# Fitting an antibody to a TfoX/Sxy family protein

The target is a TfoX/Sxy family protein from Chryseobacterium, or possibly one domain of it. The binding site runs from a helix through a loop into a strand and the loop beyond.

Target sequence: MYNEQLVNRIRETLMHENNVIEKKMFQGLSFMVDDKLCIGVRNEEILCRIDPQQAELELEKEYCRPMIHGKRVAKGYIFVSKEGYHKNKDFQYYIDLCLAYNKVVQKAKKK

Starting antibody Fv: VH: EVQLQQSGPELVKPGASVKISCKASGYTFTTYYMNWVKQSHGKNLEWIGLIDPDDGDTRYNQKFKGKATLTVDKSSRTAYMELLSLTSEDSAVYYCARLMRKTKHMDVWGAGTTVTVSS VL: DIQMTQTTSSLSASLGDRVTISCRASQDIIAAVHWYQQKPDGTVNLLIFYAVILRSGVPSRFSGSGSGTDYSLTISNLEQEDIATYFCQQAFPEPYTFGGGTKLEIK

Co-folded model of the target and the binder:
């Protein structure tokens, strides 16, 4: 499931973005910005979709872990635990990374 | 620069004990696990256990329970491992290594402490 | 306990070669594999974590691959400094276990 206070915190940071849709996914909540996954919440972790090269750097931090999809590391996706985002400046840092990548990532291929 | 400085080589007799140290610098000591690895005959690596420097909580490889005791001193940013009832099978190089809490990779290792148990 | 097997205990290659070092887990470890380099002087360096993620500062000629039970470390364009023993480590679950190592020599 997902922490409601964390969800509300993300809603506040995204309130000036256009085309935001919330979807219940993966036993959590995902925020779709321009029809592309941007940030999610599972329990007290945030799932960030960010630039893949930046993701590799973030994964060297002790509060971060990779997302596994289909038994492989999903490039550009990281989980950040509460210790990594509890300060407002750190929370905003991850929001900014997600929004920046969302503007340049391509939508899923047609099929 | 993150560094782990281990104490020097130890030559000990069977039945004795030894306590080796690992002093951390260049990072916040309490935010990462510290763990210990045994290397036998210059080849085989075995995980001994870990300690959370924040609260002193430990987890051990069952093989090393009763053999190894892990402690920390927060004020000196030093981790310790005591090895008890030494036999020739305990002769090895012992490494401390910083362990990431989420991914469990060991990103920084000490230089190793050689323990030699001789009759 | 999960057994990690590196079937090649030593290998010899030339400068500039490409080599692949294999590591097999006794069960699916969900990409929780890390690769370490141990230099002849005993110095241990992390190269790759979570099967594929290159540690910052490690040369790009190192890469990792695999899934499930089968994992590999590839070194392209071998250099003299790559003389070392290479170990895989699984991180799922405790106790963490290591492969037996693959010693790389350059002829």
């Amino acid at each position: 499931m997902y922490n409601e206070q964390l969800v509300n915190r993300i809603r506040e940071t995204l309130m000036h973005e256009n085309n935001v849709i919330e979807k219940k996914m993966f036993q959590g909540l995902s925020f779709m910005v321009d029809d592309k996954l941007c940030i999610g919440v599972r329990n007290e972790e945030i799932l960030c979709r960010i630039d893949p090269q930046q993701a590799e750097l973030e994964l060297e931090k002790e509060y971060c872990r990779p997302m596994i999809h289909g038994k492989r590391v999903a490039k550009g996706y990281i989980f950040v635990s509460k210790e990594g985002y509890h300060k407002n400046k750190d929370f905003q840092y991850y929001i900014d990374l997600c929004l920046a990548y969302n503007k340049v990532v391509q939508k899923a291929k047609k099929k | 620069e993150v560094q782990l400085q281990q104490s020097g080589p130890e030559l000990v007799k069977p039945g004795a004990s030894v306590k080796i140290s690992c002093k951390a610098s260049g990072y916040t000591f309490t935010t990462y696990y510290m763990n210990w690895v045994k290397q036998s005959h210059g080849k085989n690596l075995e995980w001994i256990g870990l300690i959370d420097p924040d609260d002193g909580d430990t987890r051990y490889n069952q093989k090393f329970k009763g053999k190894a005791t892990l402690t920390v001193d927060k004020s000196s940013r030093t981790a310790y491992m005591e090895l008890l009832s030494l036999t020739s099978e305990d002769s090895a190089v012992y490494y401390c290594a910083r362990l990431m809490r989420k991914t469990k990779h060991m990103d920084v290792w000490g230089a190793g402490t050689t323990v030699t148990v001789s009759s | 306990d999960i057994q990690m097997t590196q079937t090649t205990s030593s290998l010899s290659a030339s400068l500039g070669d490409r080599v692949t070092i294999s590591c097999r887990a006794s069960q699916d470890i969900i990409a929780a594999v890390h690769w370490y380099q141990q230099k002849p002087d005993g110095t241990v360096n992390l190269l790759i974590f979570y099967a594929v993620i290159l540690r910052s500062g490690v040369p790009s000629r190192f890469s990792g691959s695999g899934s499930g039970t089968d994992y590999s470390l590839t070194i392209s364009n071998l250099e003299q400094e790559d003389i070392a023993t290479y170990f895989c480590q699984q991180a799922f679950p405790e106790p963490y276990t290591f492969g037996g190592g693959t010693k790389l020599e350059i002829k």

The complexes here are computer models, and every outcome is predicted from them rather than measured. Antibody residues carry H: for the heavy chain or L: for the light chain, while target residues have no prefix. Numbering is sequential along each chain. Each design is built on and compared with the best so far, called the incumbent.

## The helix and the turn into the strand

Does L:Phe49Leu/L:Ser56Ala make the antibody less effective at binding? Yes, it is predicted to be less effective. Framework residue L:Phe49 rests against Leu59 and Glu60, while L:Ser56 in CDR-L2 hydrogen-bonds to Glu60, partly through backbone. Neither new residue keeps a steady contact, and the antibody sits differently. This pair cannot tell us which loss matters more.

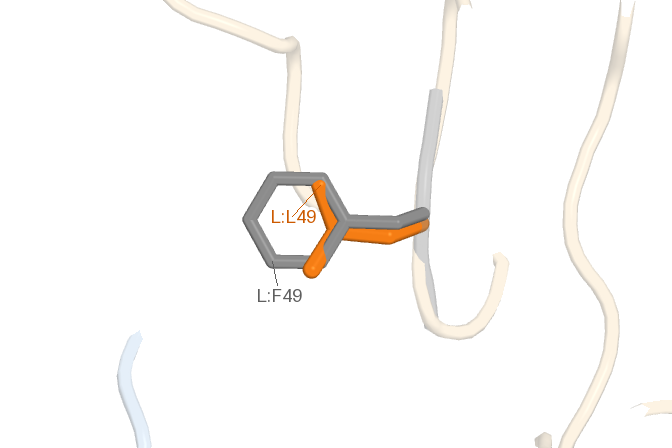
L:Phe49Leu with the old binder laid onto the new pose, the old side chain gray and the new orange; target residues, blue in other close-ups, are too distant to draw. Throughout, dashed lines are the polar contacts of just the one model drawn; the description keeps to bonds found in a majority of the models.

Is L:Ile53Leu expected to increase affinity? No, a decrease is expected. Isoleucine at this CDR-L2 position lies against Glu56, and leucine reaches both Glu56 and Leu59. The contacts do not explain the decline, a reminder that touching more residues need not mean fitting better.

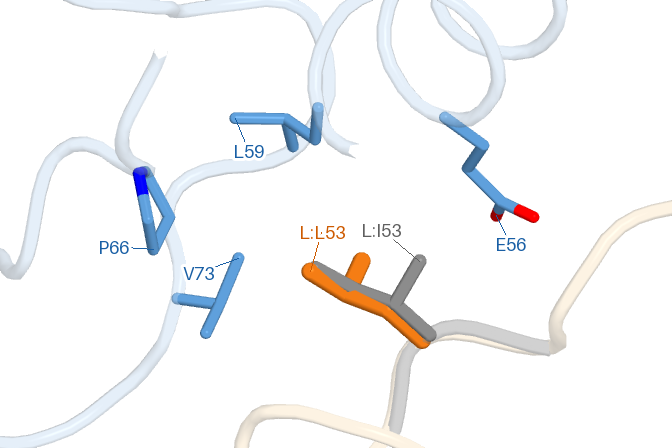
L:Ile53Leu beside target Glu56, Leu59, Pro66 and Val73.

Does H:Lys102Asp reduce binding? Yes, predicted binding falls sharply. This CDR-H3 lysine lies along Tyr63 and Cys64, but with aspartate the antibody cannot be placed reliably. Aspartate lacks lysine's long hydrocarbon stem and brings a negative charge near Glu62, and either could be responsible.

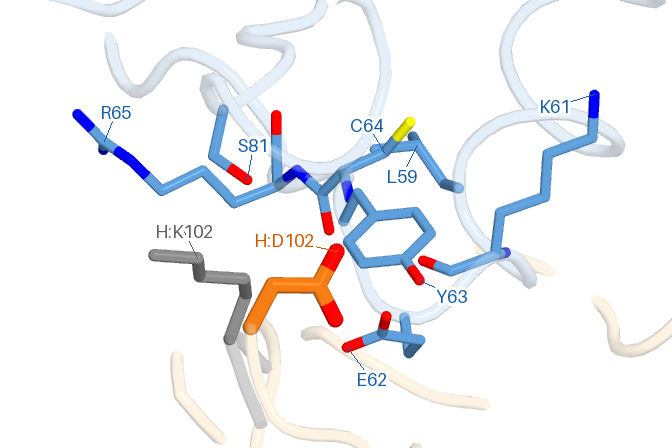
H:Lys102Asp laid onto the earlier pose, with target residues including Glu62, Tyr63 and Cys64.

## Along the strand and the loop beyond

Consider L:Ala31Leu: does binding drop? No, it is predicted to climb. Alanine at this CDR-L1 position only grazes Ile68, Lys71 and Val73, whereas leucine settles against Ile68 and Arg72. Elsewhere, the L:Asp28 salt bridge to Lys71 disappears, as do the contacts of L:Tyr50 with Val73 and L:Ser67 with Arg72. Better nonpolar packing seems to outweigh those losses, and this design becomes the incumbent.

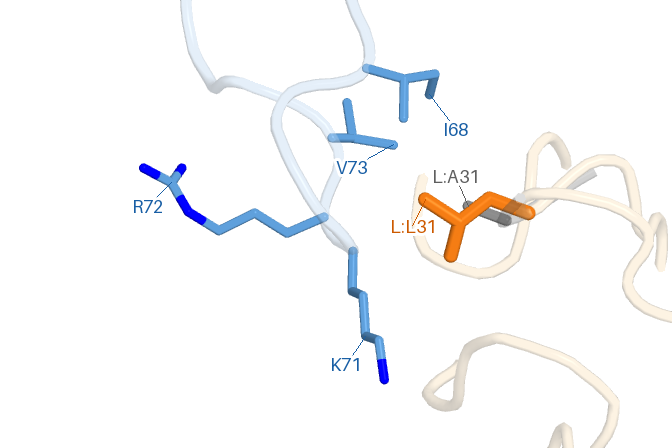
L:Ala31Leu among target Ile68, Lys71, Arg72 and Val73.

Is binding diminished with H:Lys102Met? No, computed binding is about the same. Methionine keeps lysine's contacts with Tyr63 and Cys64 and adds Arg65 and Ser81, while L:Ser67 picks up Lys71. This suggests that a long, flexible side chain serves here even without a positive charge. With no clear gain, the incumbent keeps its lysine.

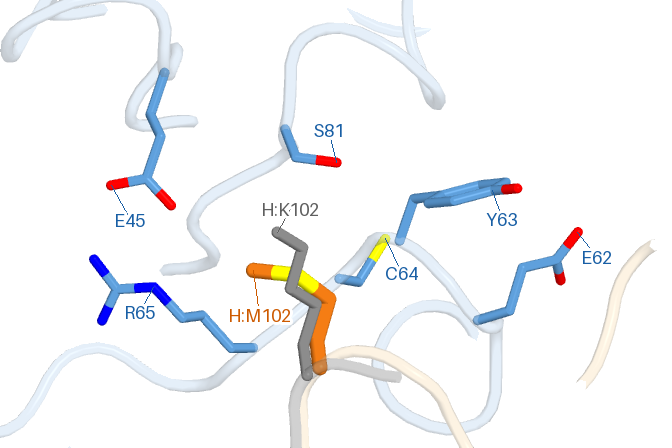
H:Lys102Met with target residues including Tyr63, Cys64, Arg65 and Ser81.

## CDR-L2, its adjoining framework and the heavy-chain loops

Would you expect L:Phe49Tyr to help the antibody engage the target? No, it is predicted to hinder engagement severely. Phenylalanine covers Leu59 and Glu60, yet adding just a hydroxyl leaves no trustworthy binding arrangement. The ring's tip may lack either room or a hydrogen-bond partner for that polar group.

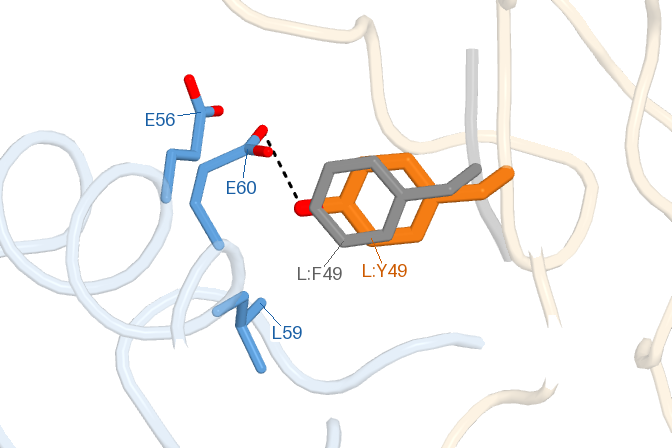
L:Phe49Tyr beside target Glu56, Leu59 and Glu60.

Does H:Arg101Tyr/L:Phe49Asn render the antibody less effective? Yes, far less effective in the prediction. In the incumbent, H:Arg101 of CDR-H3 leans on Tyr63, and L:Phe49 on Leu59 and Glu60. The new design has no dependable placement. Trading a nonpolar ring for a small amide could be costly, but so could losing the arginine.

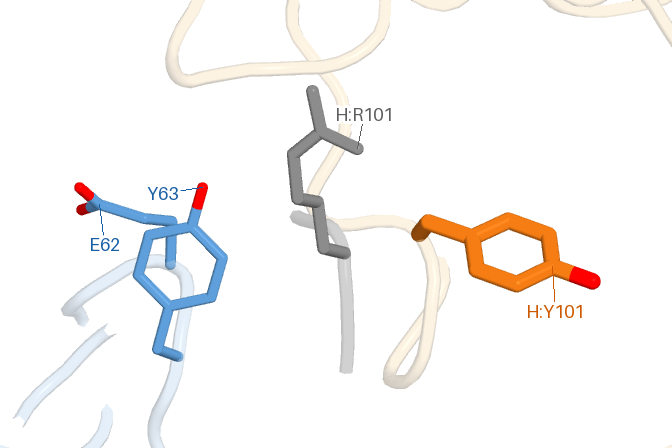
H:Arg101Tyr laid onto the earlier pose, near target Glu62 and Tyr63.

Is L:Leu54Arg expected to raise affinity? No, little change is expected. Both leucine and arginine at this CDR-L2 position merely brush Glu56 and Glu60. A positive charge near these acidic residues yields no salt bridge, and the replacement is not kept.

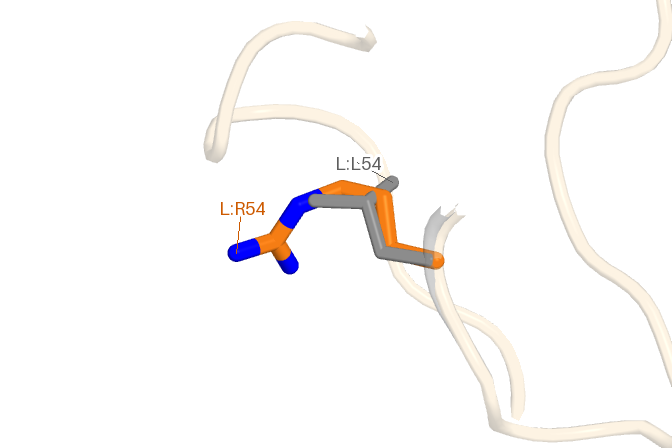
L:Leu54Arg, with no target residue close enough to draw.

Does L:Tyr50Trp reduce binding? Yes, the predicted reduction is large. Either ring at this CDR-L2 position meets Pro66 and Ile68, and L:Ser67 even gains a contact with Lys71, so the contacts leave the result unexplained. Tyrosine's particular shape or its hydroxyl may matter.

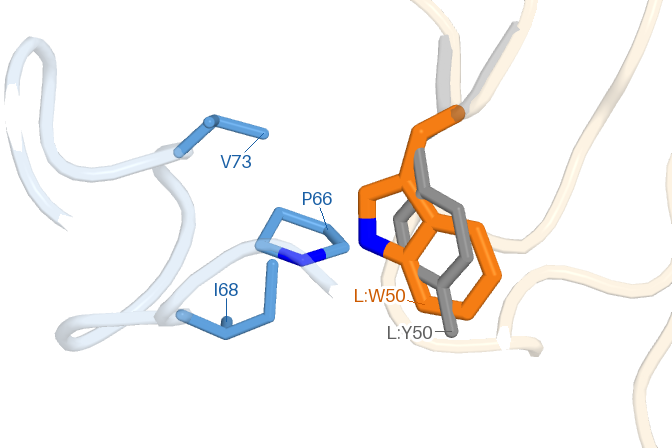
L:Tyr50Trp against target Pro66, Ile68 and Val73.

Judge H:Tyr32His/H:Met100Leu: does binding drop? No, modelled binding rises. In CDR-H1, histidine stays against Glu62 but gives up tyrosine's hydrogen bond to it. In CDR-H3, methionine touches Glu62, while leucine spans Lys61 and Glu62. Leucine may suit the hydrocarbon portions of those charged side chains, though neither replacement can take sole credit. Both join L:Ala31Leu in the new incumbent.

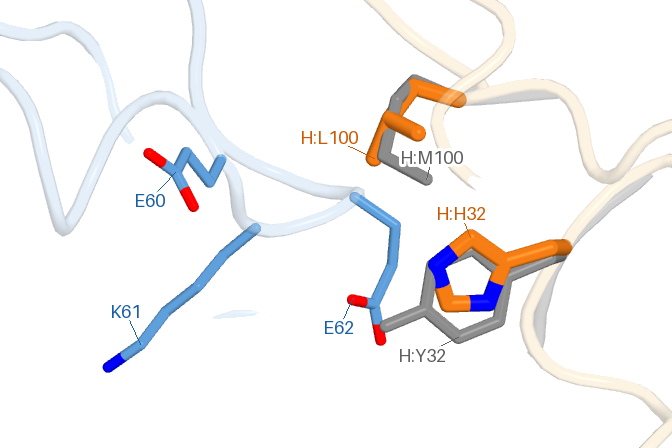
H:Tyr32His/H:Met100Leu near target Glu60, Lys61 and Glu62.

Is binding diminished in the L:Tyr50Pro design? Yes, it is predicted to be greatly diminished. The ring that lies on Pro66 and Ile68 is gone, and no convincing complex emerges. Proline offers much less surface and may also distort the start of CDR-L2.

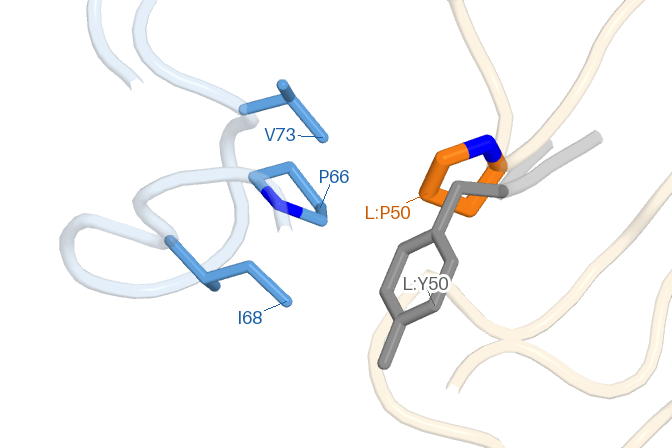
L:Tyr50Pro with target Pro66, Ile68 and Val73.

## Around the Lys61–Tyr63 loop

Would you expect H:Leu100Ala to help engagement? No, it should hinder it, according to the prediction. Leucine reaches Lys61 and Glu62, while alanine holds no lasting contact. H:Thr31 now touches Glu62, and H:Lys102 forms a backbone-to-backbone hydrogen bond with it, but these gains apparently cannot make up for the missing bulk.

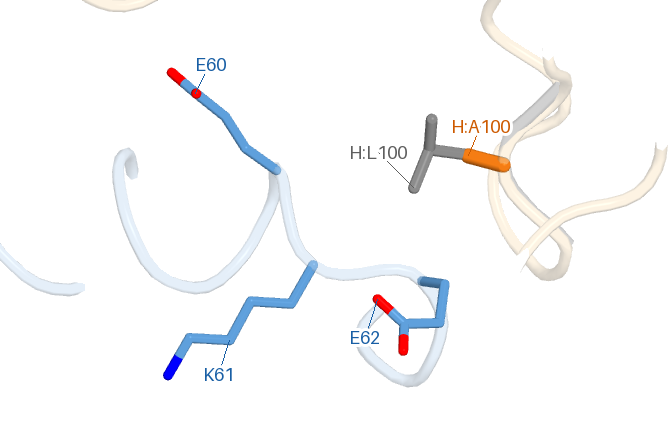
H:Leu100Ala near target Glu60, Lys61 and Glu62.

Does H:Lys102Met make the present incumbent less effective? No, it is predicted to be about equally effective. Methionine again extends the Tyr63 and Cys64 contacts to Arg65 and Ser81, and this time H:Thr103 also gains Arg65. The broader footprint brings no evident benefit, so lysine stays.

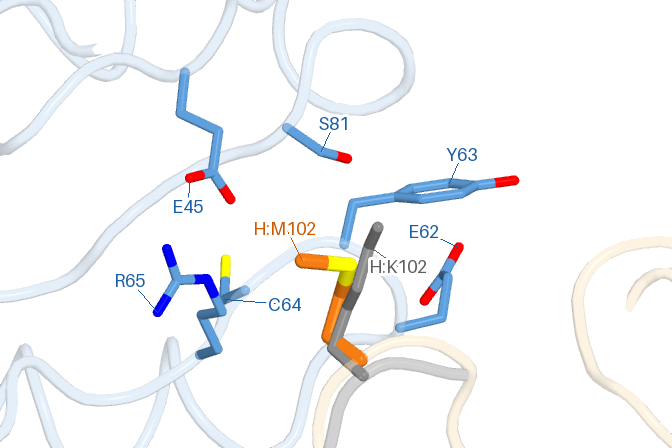
H:Lys102Met amid target residues including Tyr63, Cys64, Arg65 and Ser81.

Is H:Thr31Ile/H:Lys102Met expected to increase affinity? No, a large decrease is expected. H:Thr31 in CDR-H1 only skims Glu62 and Tyr63, and isoleucine finds no stable partner. The antibody shifts position, taking residue H:102 from Tyr63 and Cys64 to Glu56 and Leu59. Since methionine alone is tolerated on this incumbent, the likely cause is isoleucine, by itself or in combination with it.

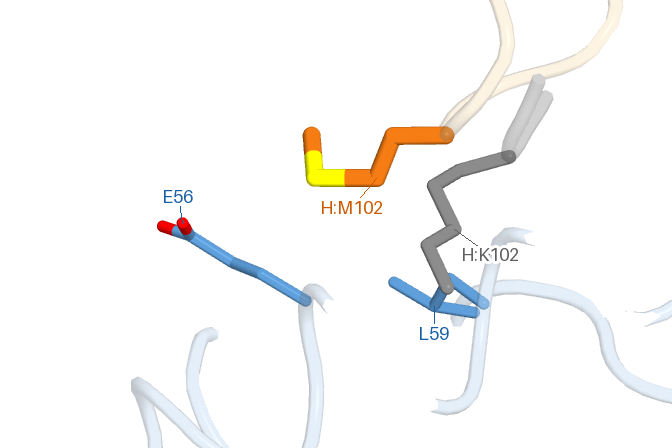
H:Lys102Met with the old binder laid onto the new pose, beside target Glu56 and Leu59.

## Across the site, from helix to strand

Does H:Arg101Ser/L:Ser56Gly reduce binding? Yes, computed binding falls steeply. The incumbent has H:Arg101 against Tyr63 and L:Ser56 hydrogen-bonded to Glu60, whereas this design's position on the target is uncertain. Serine lacks arginine's reach, and glycine removes a hydroxyl while freeing the backbone. Either replacement or both may contribute.

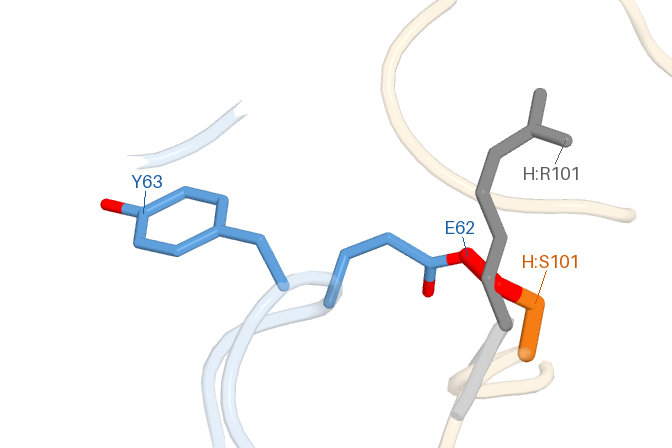
H:Arg101Ser near target Glu62 and Tyr63.

Take L:Tyr50Lys: does binding drop? Yes, it is predicted to drop a long way. Without tyrosine against Pro66 and Ile68, the antibody finds no well-defined placement. A flexible, charged chain is probably a poor substitute for a flat ring on this nonpolar patch.

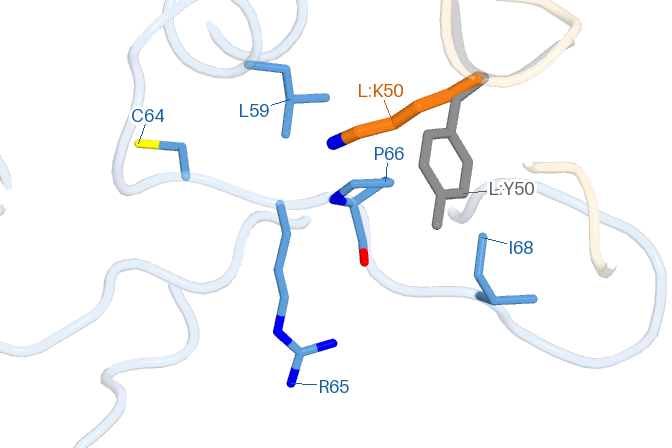
L:Tyr50Lys laid onto the earlier pose, with target residues including Arg65, Pro66 and Ile68.

Is binding diminished by L:Phe49Leu alone? Yes, predicted binding is diminished. Leucine keeps phenylalanine's contact with Leu59 but loses Glu60, and H:Leu100 also parts from Lys61. Being nonpolar seems insufficient here without the reach of the ring.

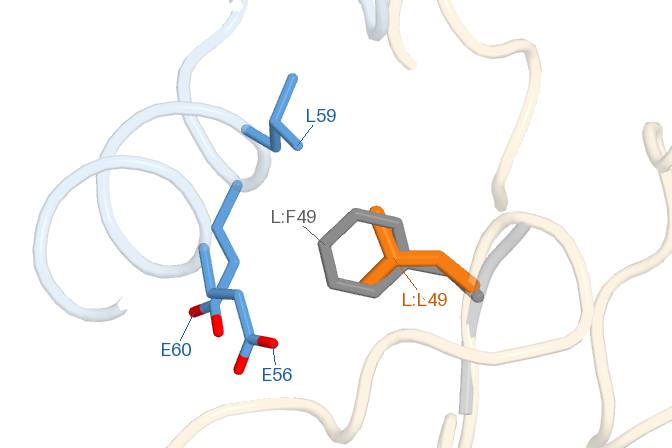
L:Phe49Leu beside target Glu56, Leu59 and Glu60.

## The interface as a whole

The best design carries L:Ala31Leu/H:Tyr32His/H:Met100Leu. It is predicted to bind far better than the starting antibody, with moderate confidence in its modelled interface.

Final sequence: VH: EVQLQQSGPELVKPGASVKISCKASGYTFTTHYMNWVKQSHGKNLEWIGLIDPDDGDTRYNQKFKGKATLTVDKSSRTAYMELLSLTSEDSAVYYCARLLRKTKHMDVWGAGTTVTVSS VL: DIQMTQTTSSLSASLGDRVTISCRASQDIILAVHWYQQKPDGTVNLLIFYAVILRSGVPSRFSGSGSGTDYSLTISNLEQEDIATYFCQQAFPEPYTFGGGTKLEIK

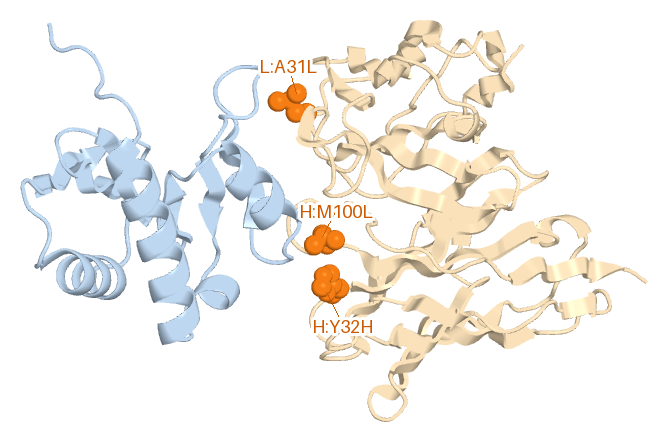
The final complex, with the target pale blue, the binder pale orange and the side chains that differ from the start as orange spheres.

In the light chain, the predictions favor phenylalanine at L:49 against Leu59 and Glu60, tyrosine at L:50 on Pro66 and Ile68, and leucine over alanine at L:31 against Ile68 and Arg72. They prefer isoleucine to leucine at L:53, beside Glu56. L:Ser56 supplies hydrogen bonds to Glu60, though it is replaced only in pairs. L:Val52 on Val73 and L:Ser67 on Lys71 complete this side and remain untested.

In the heavy chain, they favor histidine at H:32 together with leucine at H:100 over Lys61 and Glu62. H:102 suits a long side chain, either lysine or methionine, along Tyr63 and Cys64. Keeping H:Arg101 against Tyr63 looks prudent, although that evidence also comes from pairs.

The predictions argue against aspartate at H:102, alanine at H:100 and probably isoleucine at H:31. They also disfavor every substitute tried for L:Phe49 and L:Tyr50, where even a closely related aromatic ring carries a large predicted cost.